# Design review: a nanobody against ribosomal protein bL27

Target, large ribosomal subunit protein bL27 from Leptospira biflexa serovar Patoc: MATKKGGGSTKNGRDSVSKRLGVKVYGGQQAIAGNIIVRQRGTEYKPGKNVGIGRDHTLYALVDGIVTFEHVTKERQQISVYPKV

Starting nanobody (VHH): EVQLVESGGGLVQPGGSLTLSCAASGFTFRLAYMAWYRQAPGKKRELVAGISPDGITVYMDSVKGRFTISRDNAKNSVYLQMNSLRAEDTAVYYCAATQNTGRLKRYWGQGTLVTVSS

The predicted pose of the binder on its target:
Amino acid sequence: MATKKGGGSTKNGRDSVSKRLGVKVYGGQQAIAGNIIVRQRGTEYKPGKNVGIGRDHTLYALVDGIVTFEHVTKERQQISVYPKV
Amino acid sequence: EVQLVESGGGLVQPGGSLTLSCAASGFTFRLAYMAWYRQAPGKKRELVAGISPDGITVYMDSVKGRFTISRDNAKNSVYLQMNSLRAEDTAVYYCAATQNTGRLKRYWGQGTLVTVSS
């Protein structure tokens, strides 16, 4: 009768999977300008050199280069992109 | 399919100005990172300026203060205002787009030639 309960197994994980939070480009890997580097809910990672932050706190490369995770403090990191030479 | 069409290139004297335009279609423009690249003969293609969906800009050092990138989401267009042009700015300029959803998908226009010469 009602198939809305098939939605009962709706796995709130689908929403999480659709967002797919987490690091998308690891340190040492190459990114091109506009690539998403990390999806996050808050500002766990801060934008460093050549990295922008979107309205949803997504960090993305502003230039082509090598993604580098850098400590700002002992407990806080930023992500920078340095052009490859 | 994605199309990027540049216009506005030409011959200009040192110290002059040009405005490049890039009309885009085939993707959700307001969500894309847009950029201008250039390539001089014998050199690698290099980023000149970029602009995020949220309006965050980046410029190569040699063009800061002289070039301004902007976007008009209503017209699906990105612009590069080039002032105080120098001979070393001579290159083919390319519009580029990176969609917010693809890690390595970058689309290129055909390029427009800018020549800065006396």

The site comprised the target's loop residues Ile32 to Ile36, Arg55 and Leu62 to Asp64, together with strand residues Gly52 to Gly54, Tyr60 and Ala61. The binder's CDR3 lay along target Ile32 to Ile36 and reached Asp64, while CDR2 faced target Arg55, Tyr60, Leu62 and Val63. Binder Tyr33 in CDR1 met target Ala33, Gly34 and Leu62, and framework Leu47 rested on target Val63.

Numbering is sequential along each chain and follows no antibody scheme. Structures and effects on binding alike were computed, so they are plausible estimates rather than measurements. Each variant was made from, and compared with, the best design up to that point, called the parent.

## 1. p.Lys105Phe

The CDR3 mutation p.Lys105Phe ranked far worse than the starting design and was discarded. The lysine had only grazed target Ile32, yet with phenylalanine the binder could not be placed reliably. Losing so faint a contact did not explain so large an effect.

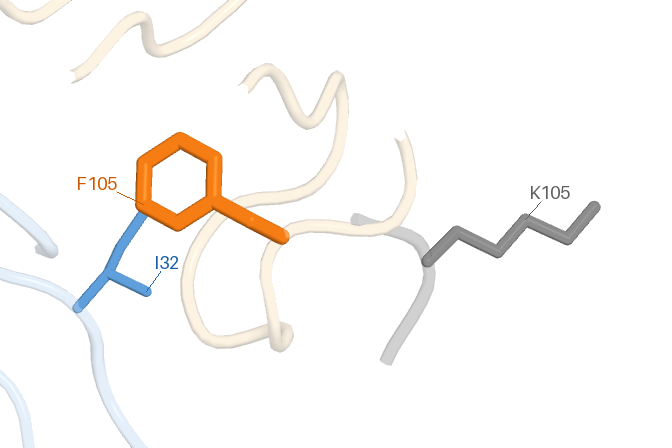
Binder p.Lys105Phe with target Ile32, the parent overlaid on the new pose, showing the old side chain in gray, the new in orange and the target in blue. In every panel, a dashed line is a polar contact in that particular model; the text follows the consensus of the predictions, so the two can differ.

## 2. p.Asp54Glu

In CDR2, p.Asp54Glu was predicted to improve binding slightly and was carried forward. The aspartate had lain against target Arg55, forming a salt bridge with it and a hydrogen bond to its backbone. Glutamate instead rested on target Gly54 and hydrogen-bonded to target Tyr60. Its extra methylene preserved the charge while extending the reach, which may have made the tyrosine a more convenient partner.

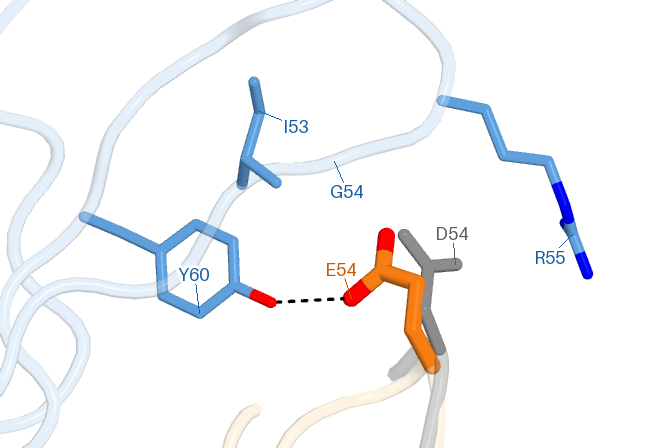
Binder p.Asp54Glu with target Ile53, Gly54, Arg55 and Tyr60.

## 3. p.Gly102Asp

The variant p.Gly102Asp ranked about level with the parent and was not kept. This CDR3 glycine had brushed target Ile36, whereas aspartate found no stable partner. Elsewhere, binder Ile56 gained contact with target Gly52, and binder Arg103 with target Val25 and Gln30. These gains may have been offset as binder Tyr37 lost its hydrogen bond to target Asp64 and binder Arg106 left target Ile32.

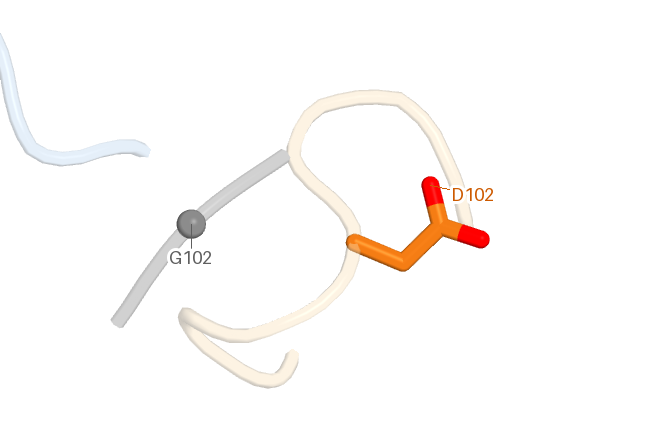
Binder p.Gly102Asp, with the parent overlaid on the new pose and no target residue near enough to draw.

## 4. p.Arg106Leu

In CDR3, p.Arg106Leu was predicted to be severely damaging, so the parent stayed. The arginine had served two purposes, lying against target Ile32 and pairing with the charge of target Asp64. Leucine offered a hydrophobic surface but no way to form that salt bridge, a plausible reason why no dependable binding pose emerged.

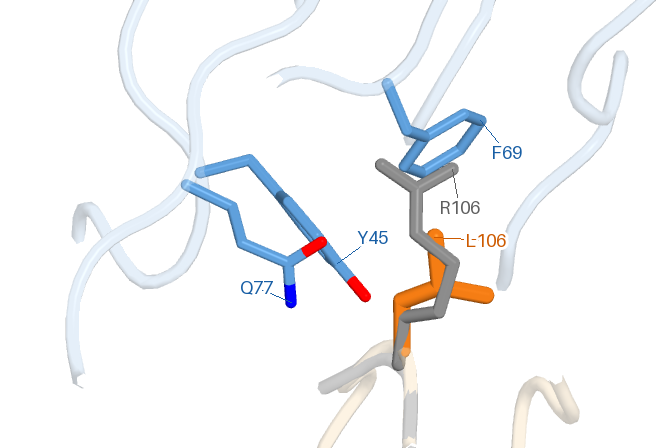
Binder p.Arg106Leu with target Tyr45, Phe69 and Gln77, the parent overlaid on the new pose.

## 5. p.Thr98Ser

The mutation p.Thr98Ser was predicted to be tolerated, with essentially no change in rank, and was not adopted. Serine preserved the hydrogen bond from this CDR3 position to the backbone of target Ala33 but lost the packing against target Gly34. Further along the loop, binder Thr101 gained contact with target Ile36 and Arg39, and the backbone of binder Gly102 hydrogen-bonded to target Asn35. A small hydroxyl-bearing side chain appeared sufficient here.

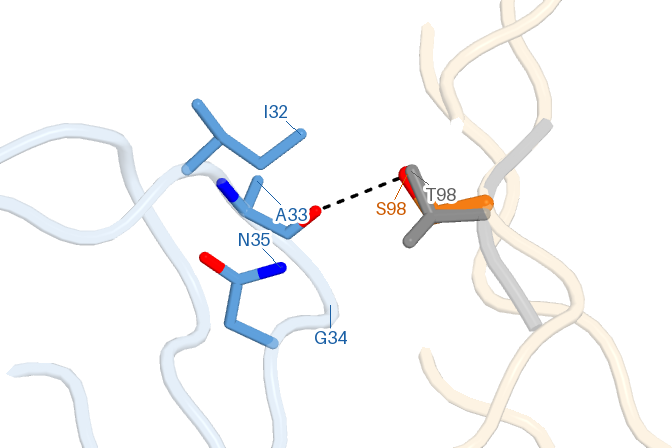
Binder p.Thr98Ser with target Ile32, Ala33, Gly34 and Asn35.

## 6. p.Leu104Ala

With p.Leu104Ala the design ranked better and became the parent. The CDR3 leucine had made only glancing contact with target Asn35, and alanine lightly touched both that residue and target Ile32. Removing bulk that contributed little may have let the loop settle more comfortably, although such faint contacts offered weak evidence.

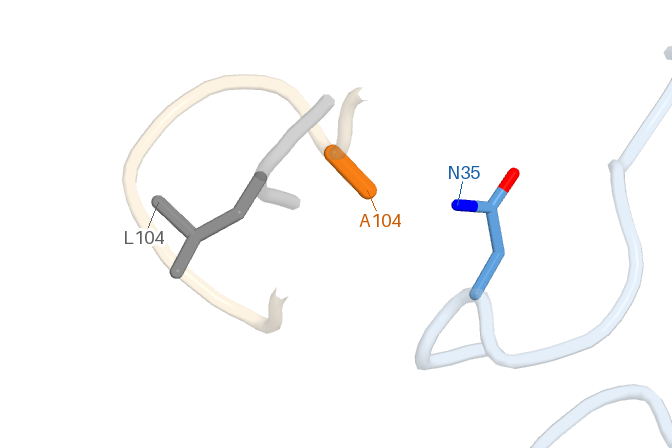
Binder p.Leu104Ala beside target Asn35.

## 7. p.Glu54Leu

The CDR2 mutation p.Glu54Leu was predicted to impair binding greatly and was dropped. Leucine lay against target Gly54 and Arg55 but could not replace the glutamate's hydrogen bond to target Tyr60. Binder Ser52 also lost its hold on that tyrosine, while binder Asn100 moved onto it from target Ile36. Since both acidic residues had fared much better, position 54 seemed to need a polar group capable of hydrogen bonding.

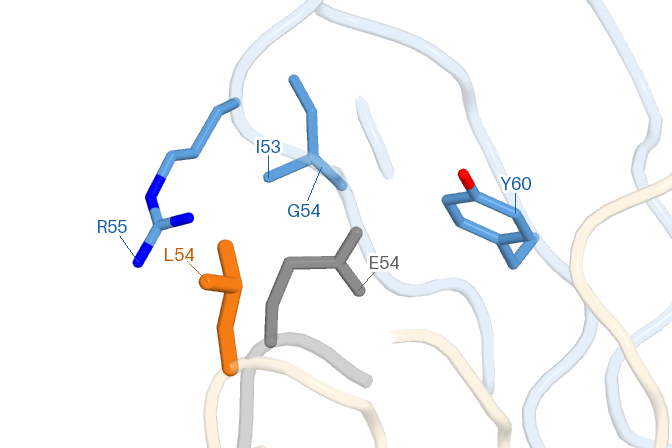
Binder p.Glu54Leu with target Ile53, Gly54, Arg55 and Tyr60.

## 8. p.Gly55Asp/p.Lys105Thr

The pair p.Gly55Asp/p.Lys105Thr was predicted to be advantageous, and both mutations were kept. Binder position 55 in CDR2 had no lasting target contact before or after. In CDR3, threonine just reached target Ile32, where the parent's lysine had no steady partner.

The clearer changes were nearby: binder Asn100 gained hydrogen bonds to the backbone of target Gly34 and Ile36, and binder Ala104 settled against target Ile32. This suggested a better-seated CDR3, but neither mutation could be credited alone.

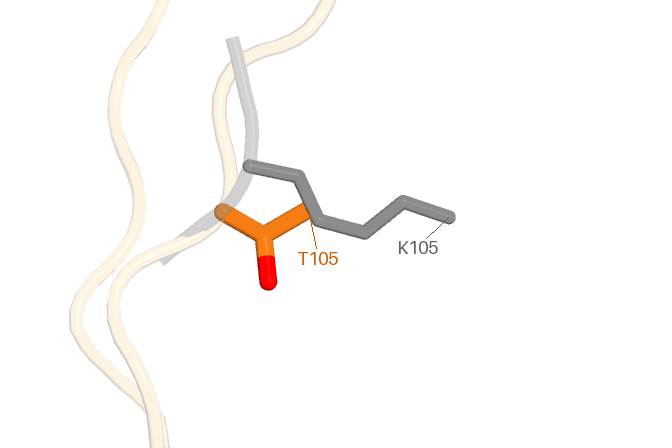
Binder p.Lys105Thr, with no target residue close enough to draw.

## 9. p.Thr98Met

The variant p.Thr98Met ranked far below the parent and was set aside. Threonine had fitted against target Ile32, Ala33 and Gly34 while hydrogen-bonding to the Ala33 backbone. With methionine, the complex had no trustworthy arrangement. Given that serine had been tolerated, the likely problem was the added length, the missing hydroxyl, or both.

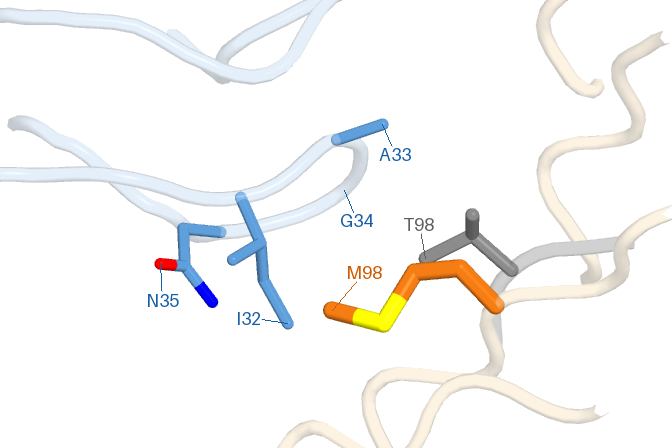
Binder p.Thr98Met with target Ile32, Ala33, Gly34 and Asn35.

## 10. p.Val58Ile

In CDR2, p.Val58Ile ranked worse and was not retained. Valine had contacted target Leu62 and Val63, but isoleucine kept only Leu62. Binder Tyr33 lost its packing on that leucine, and the hydrogen bonds from binder Tyr37 to target Asp64 and binder Ser52 to target Tyr60 disappeared. Binder Glu54 gained contact with target Arg55 but also approached the like charge of target Asp56. Even one extra carbon seemed enough to shift the surrounding interface.

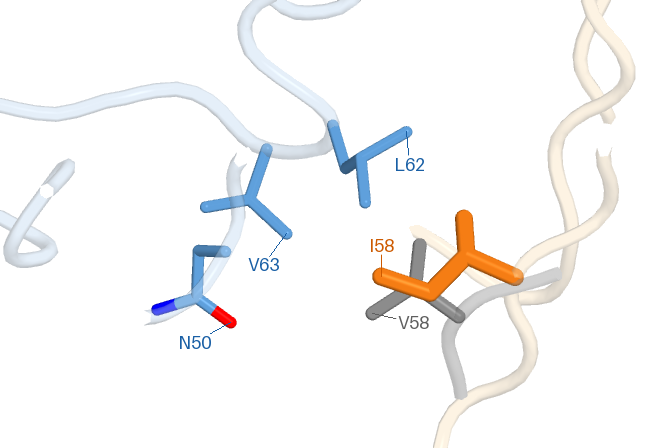
Binder p.Val58Ile with target Asn50, Leu62 and Val63.

## 11. p.Arg103Gly

A slight improvement in binding was predicted for p.Arg103Gly, which joined the parent. Although this CDR3 arginine had touched the target in the starting design, it had no persistent contact by this stage, and glycine made none either. The contacts did not explain the small gain; greater backbone freedom was one possibility.

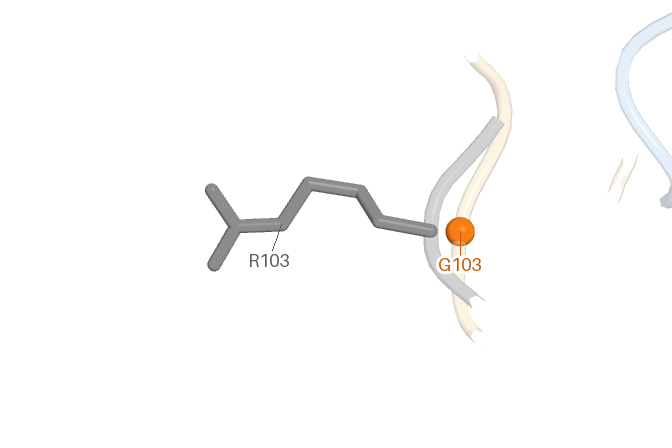
Binder p.Arg103Gly, with no target residue within drawing range.

## 12. p.Thr101Asp

The mutation p.Thr101Asp left the ranking about unchanged and was not carried forward. Neither residue at this CDR3 position engaged the target steadily. Binder Ile56 gained contact with target Gly52, while binder Tyr37 and Glu54 lost packing against target Asp64 and Tyr60, respectively. The added charge was probably tolerated because it lay outside the main contact surface.

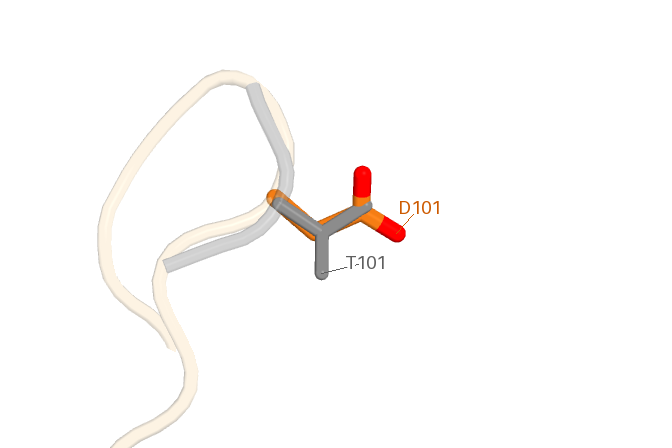
Binder p.Thr101Asp, with no target residue near enough to show.

## 13. p.Ile56Phe

The CDR2 variant p.Ile56Phe was predicted to be highly damaging and was rejected. Isoleucine had rested on target Leu62, whereas the aromatic ring lay along target Gly52, Ile53 and Gly54. Binder Tyr33 lost both its packing and its hydrogen bond with target Leu62, binder Tyr37 lost its bond to target Asp64, and binder Glu54 came close to the negative target Asp56. The ring apparently gained its strand contacts at the expense of the more valuable ones around target Leu62.

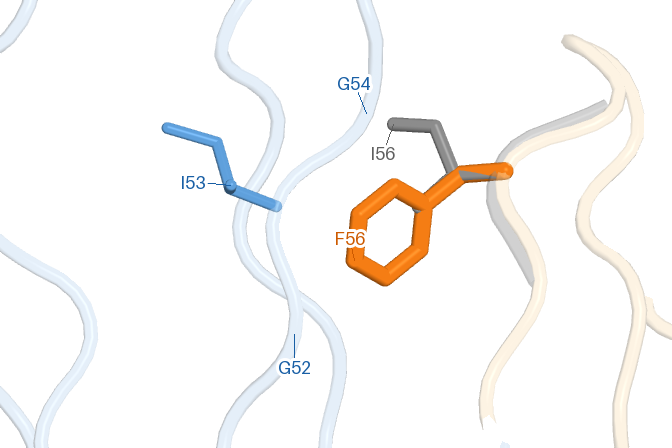
Binder p.Ile56Phe with target Gly52, Ile53 and Gly54, the parent overlaid on the new pose.

## 14. p.Thr98Phe/p.Asn100Gln

Together, p.Thr98Phe/p.Asn100Gln ranked far worse, and neither was kept. In the parent, these CDR3 residues had covered target Ile32 to Ile36 and hydrogen-bonded to the backbone of that stretch. The variant's pose was too uncertain to assign contacts. Larger side chains probably could not sit so near the target backbone, in keeping with the methionine result at position 98, but the two effects were not separated.

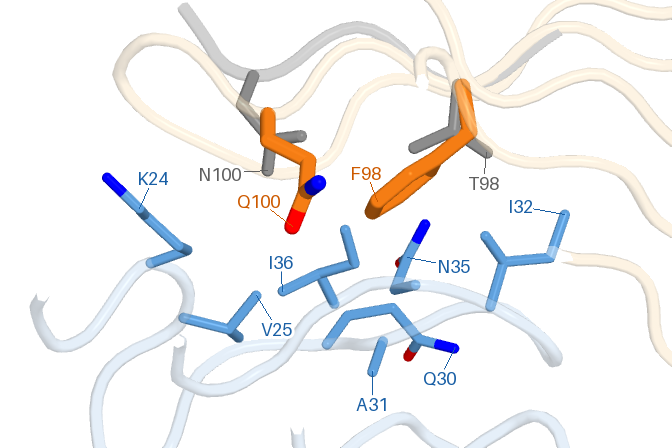
Binder p.Thr98Phe/p.Asn100Gln with target residues including Gln30, Ile32, Asn35 and Ile36, the parent overlaid on the new pose.

## 15. p.Arg106Phe

For p.Arg106Phe, binding was predicted to be severely impaired, and the parent stood. The arginine's contact with target Ile32 and salt bridge to target Asp64 gave way to a complex with no well-defined pose. An aliphatic and an aromatic replacement had now fared similarly, suggesting that hydrophobic surface could not substitute for the long, positively charged side chain.

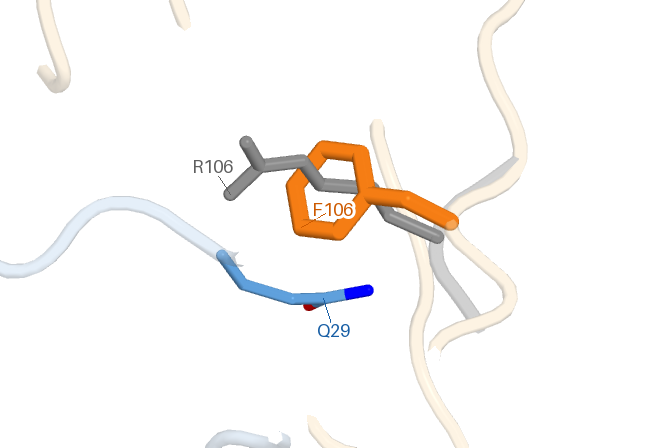
Binder p.Arg106Phe with target Gln29, the parent overlaid on the new pose.

## 16. p.Gln99Val

The CDR3 mutation p.Gln99Val ranked better and was adopted. Neither glutamine nor valine held a target contact, so the interface gave no direct explanation. A beta-branched residue restricts backbone motion, and valine may have steadied the segment between binder Thr98 and Asn100, both of which did engage the target.

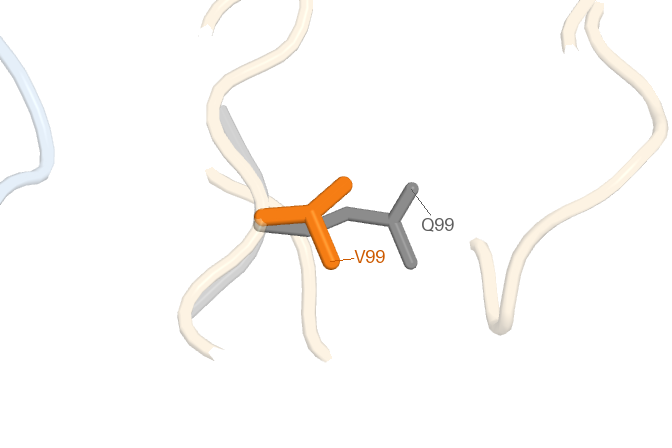
Binder p.Gln99Val, with no target residue close enough to include.

## 17. p.Val58Asn

The variant p.Val58Asn was predicted to impair binding and was discarded. Asparagine maintained the valine's contact with target Leu62 and added a hydrogen bond to its backbone. However, binder Tyr33 lost its packing on that leucine, and binder Tyr37 and Glu54 lost their hydrogen bonds to target Asp64 and Tyr60, respectively. The new bond apparently did not compensate for disturbing the fit that valine had allowed.

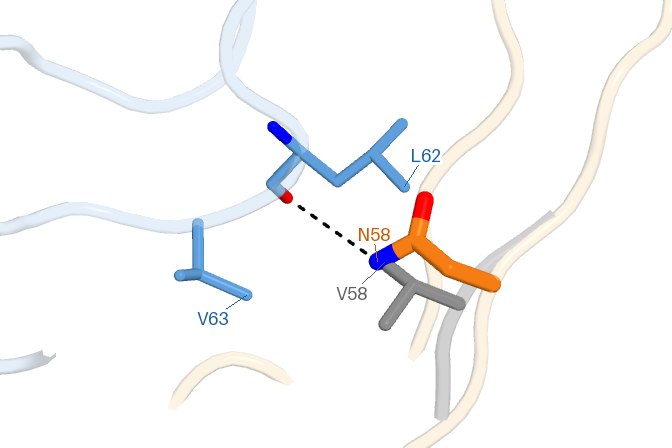
Binder p.Val58Asn with target Leu62 and Val63.

## 18. p.Ser52Thr/p.Asn100Pro

The combination p.Ser52Thr/p.Asn100Pro ranked much worse, leaving the parent in place. In CDR2, serine had touched and hydrogen-bonded to target Tyr60, whereas threonine merely skimmed target Leu62. In CDR3, proline, which has no hydrogen-bond donor, lost the asparagine's bonds to the backbone of target Gly34 and Ile36. Binder Glu54 also left target Tyr60, and binder Tyr37 lost its bond to target Asp64. Either mutation, or both, could have caused the decline.

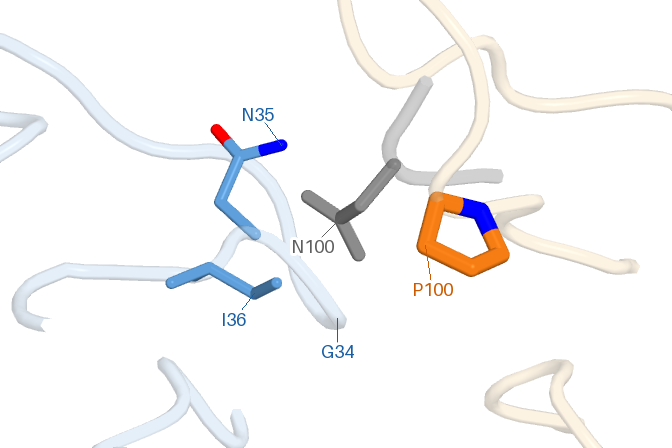
Binder p.Asn100Pro with target Gly34, Asn35 and Ile36.

## 19. p.Val58Leu

The mutation p.Val58Leu was predicted to be strongly damaging and was not kept. Leucine still met target Leu62, but the binder's framework lost the Leu47 contact with target Val63 and the Tyr37 hydrogen bond to target Asp64. Binder Glu54 exchanged its bond to target Tyr60 for interactions with target Arg55, including a salt bridge. As with isoleucine and asparagine, departing from valine's compact shape seemed to displace other contacts.

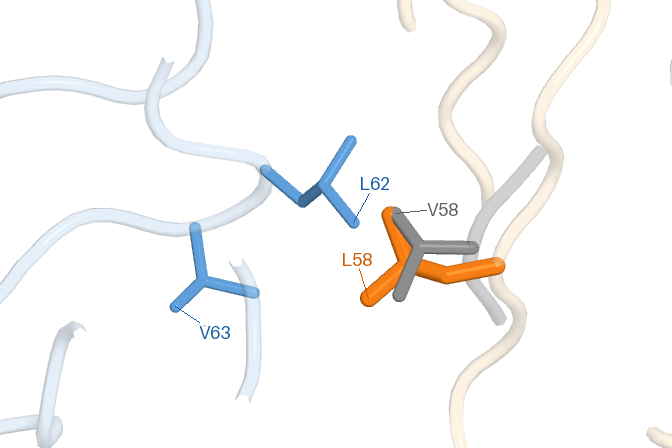
Binder p.Val58Leu with target Leu62 and Val63.

## The final design and what the target favored

The best design was variant 16, carrying p.Asp54Glu/p.Gly55Asp/p.Gln99Val/p.Arg103Gly/p.Leu104Ala/p.Lys105Thr. It ranked far better than the start, and its interface was predicted with confidence.

Final sequence: EVQLVESGGGLVQPGGSLTLSCAASGFTFRLAYMAWYRQAPGKKRELVAGISPEDITVYMDSVKGRFTISRDNAKNSVYLQMNSLRAEDTAVYYCAATVNTGGATRYWGQGTLVTVSS

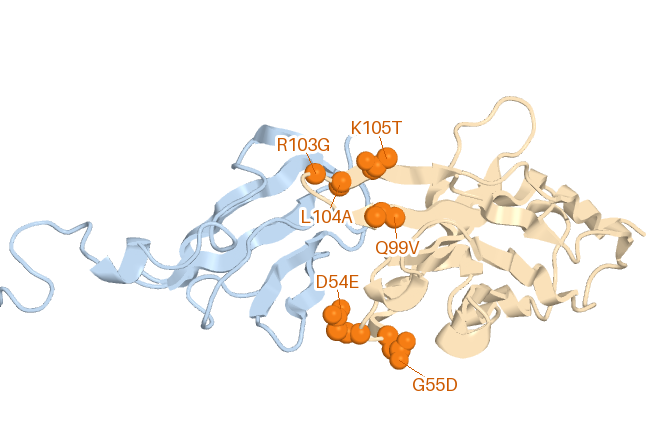
The whole final complex, with the target in pale blue, the binder in pale orange and side chains that differ from the start as orange spheres.

In CDR3, the predictions favored short polar side chains that could hydrogen-bond to the backbone of the target's Ile32 to Ile36 loop. That meant threonine or serine at binder position 98 and probably asparagine at 100, which was only replaced alongside other mutations. They also favored arginine at 106, spanning target Ile32 and Asp64. Gains came mostly from the binder residues in between, with valine at 99, alanine at 104 and, slightly, glycine at 103. Binder Thr105 and Asp55 were supported only as a pair.

Around target Leu62, the modelled interface rested on binder Tyr33 and the branched aliphatic side chains of Ile56 and Val58. Framework Tyr37 and Leu47 met target Asp64 and Val63, though, like binder Tyr33, they were never varied. Target Tyr60 was best served by polar partners, binder Ser52 and an acidic residue at 54, with glutamate narrowly preferred.

The predictions argued against bulky side chains at binder position 98, phenylalanine at 56 or 105, hydrophobic replacements at 54 or 106, and even conservative changes at 58. Overall, they favored a close-fitting binder with compact CDR3 residues around its hydrogen-bonding positions, which kept its contacts with target Tyr60, Leu62 and Asp64 intact together.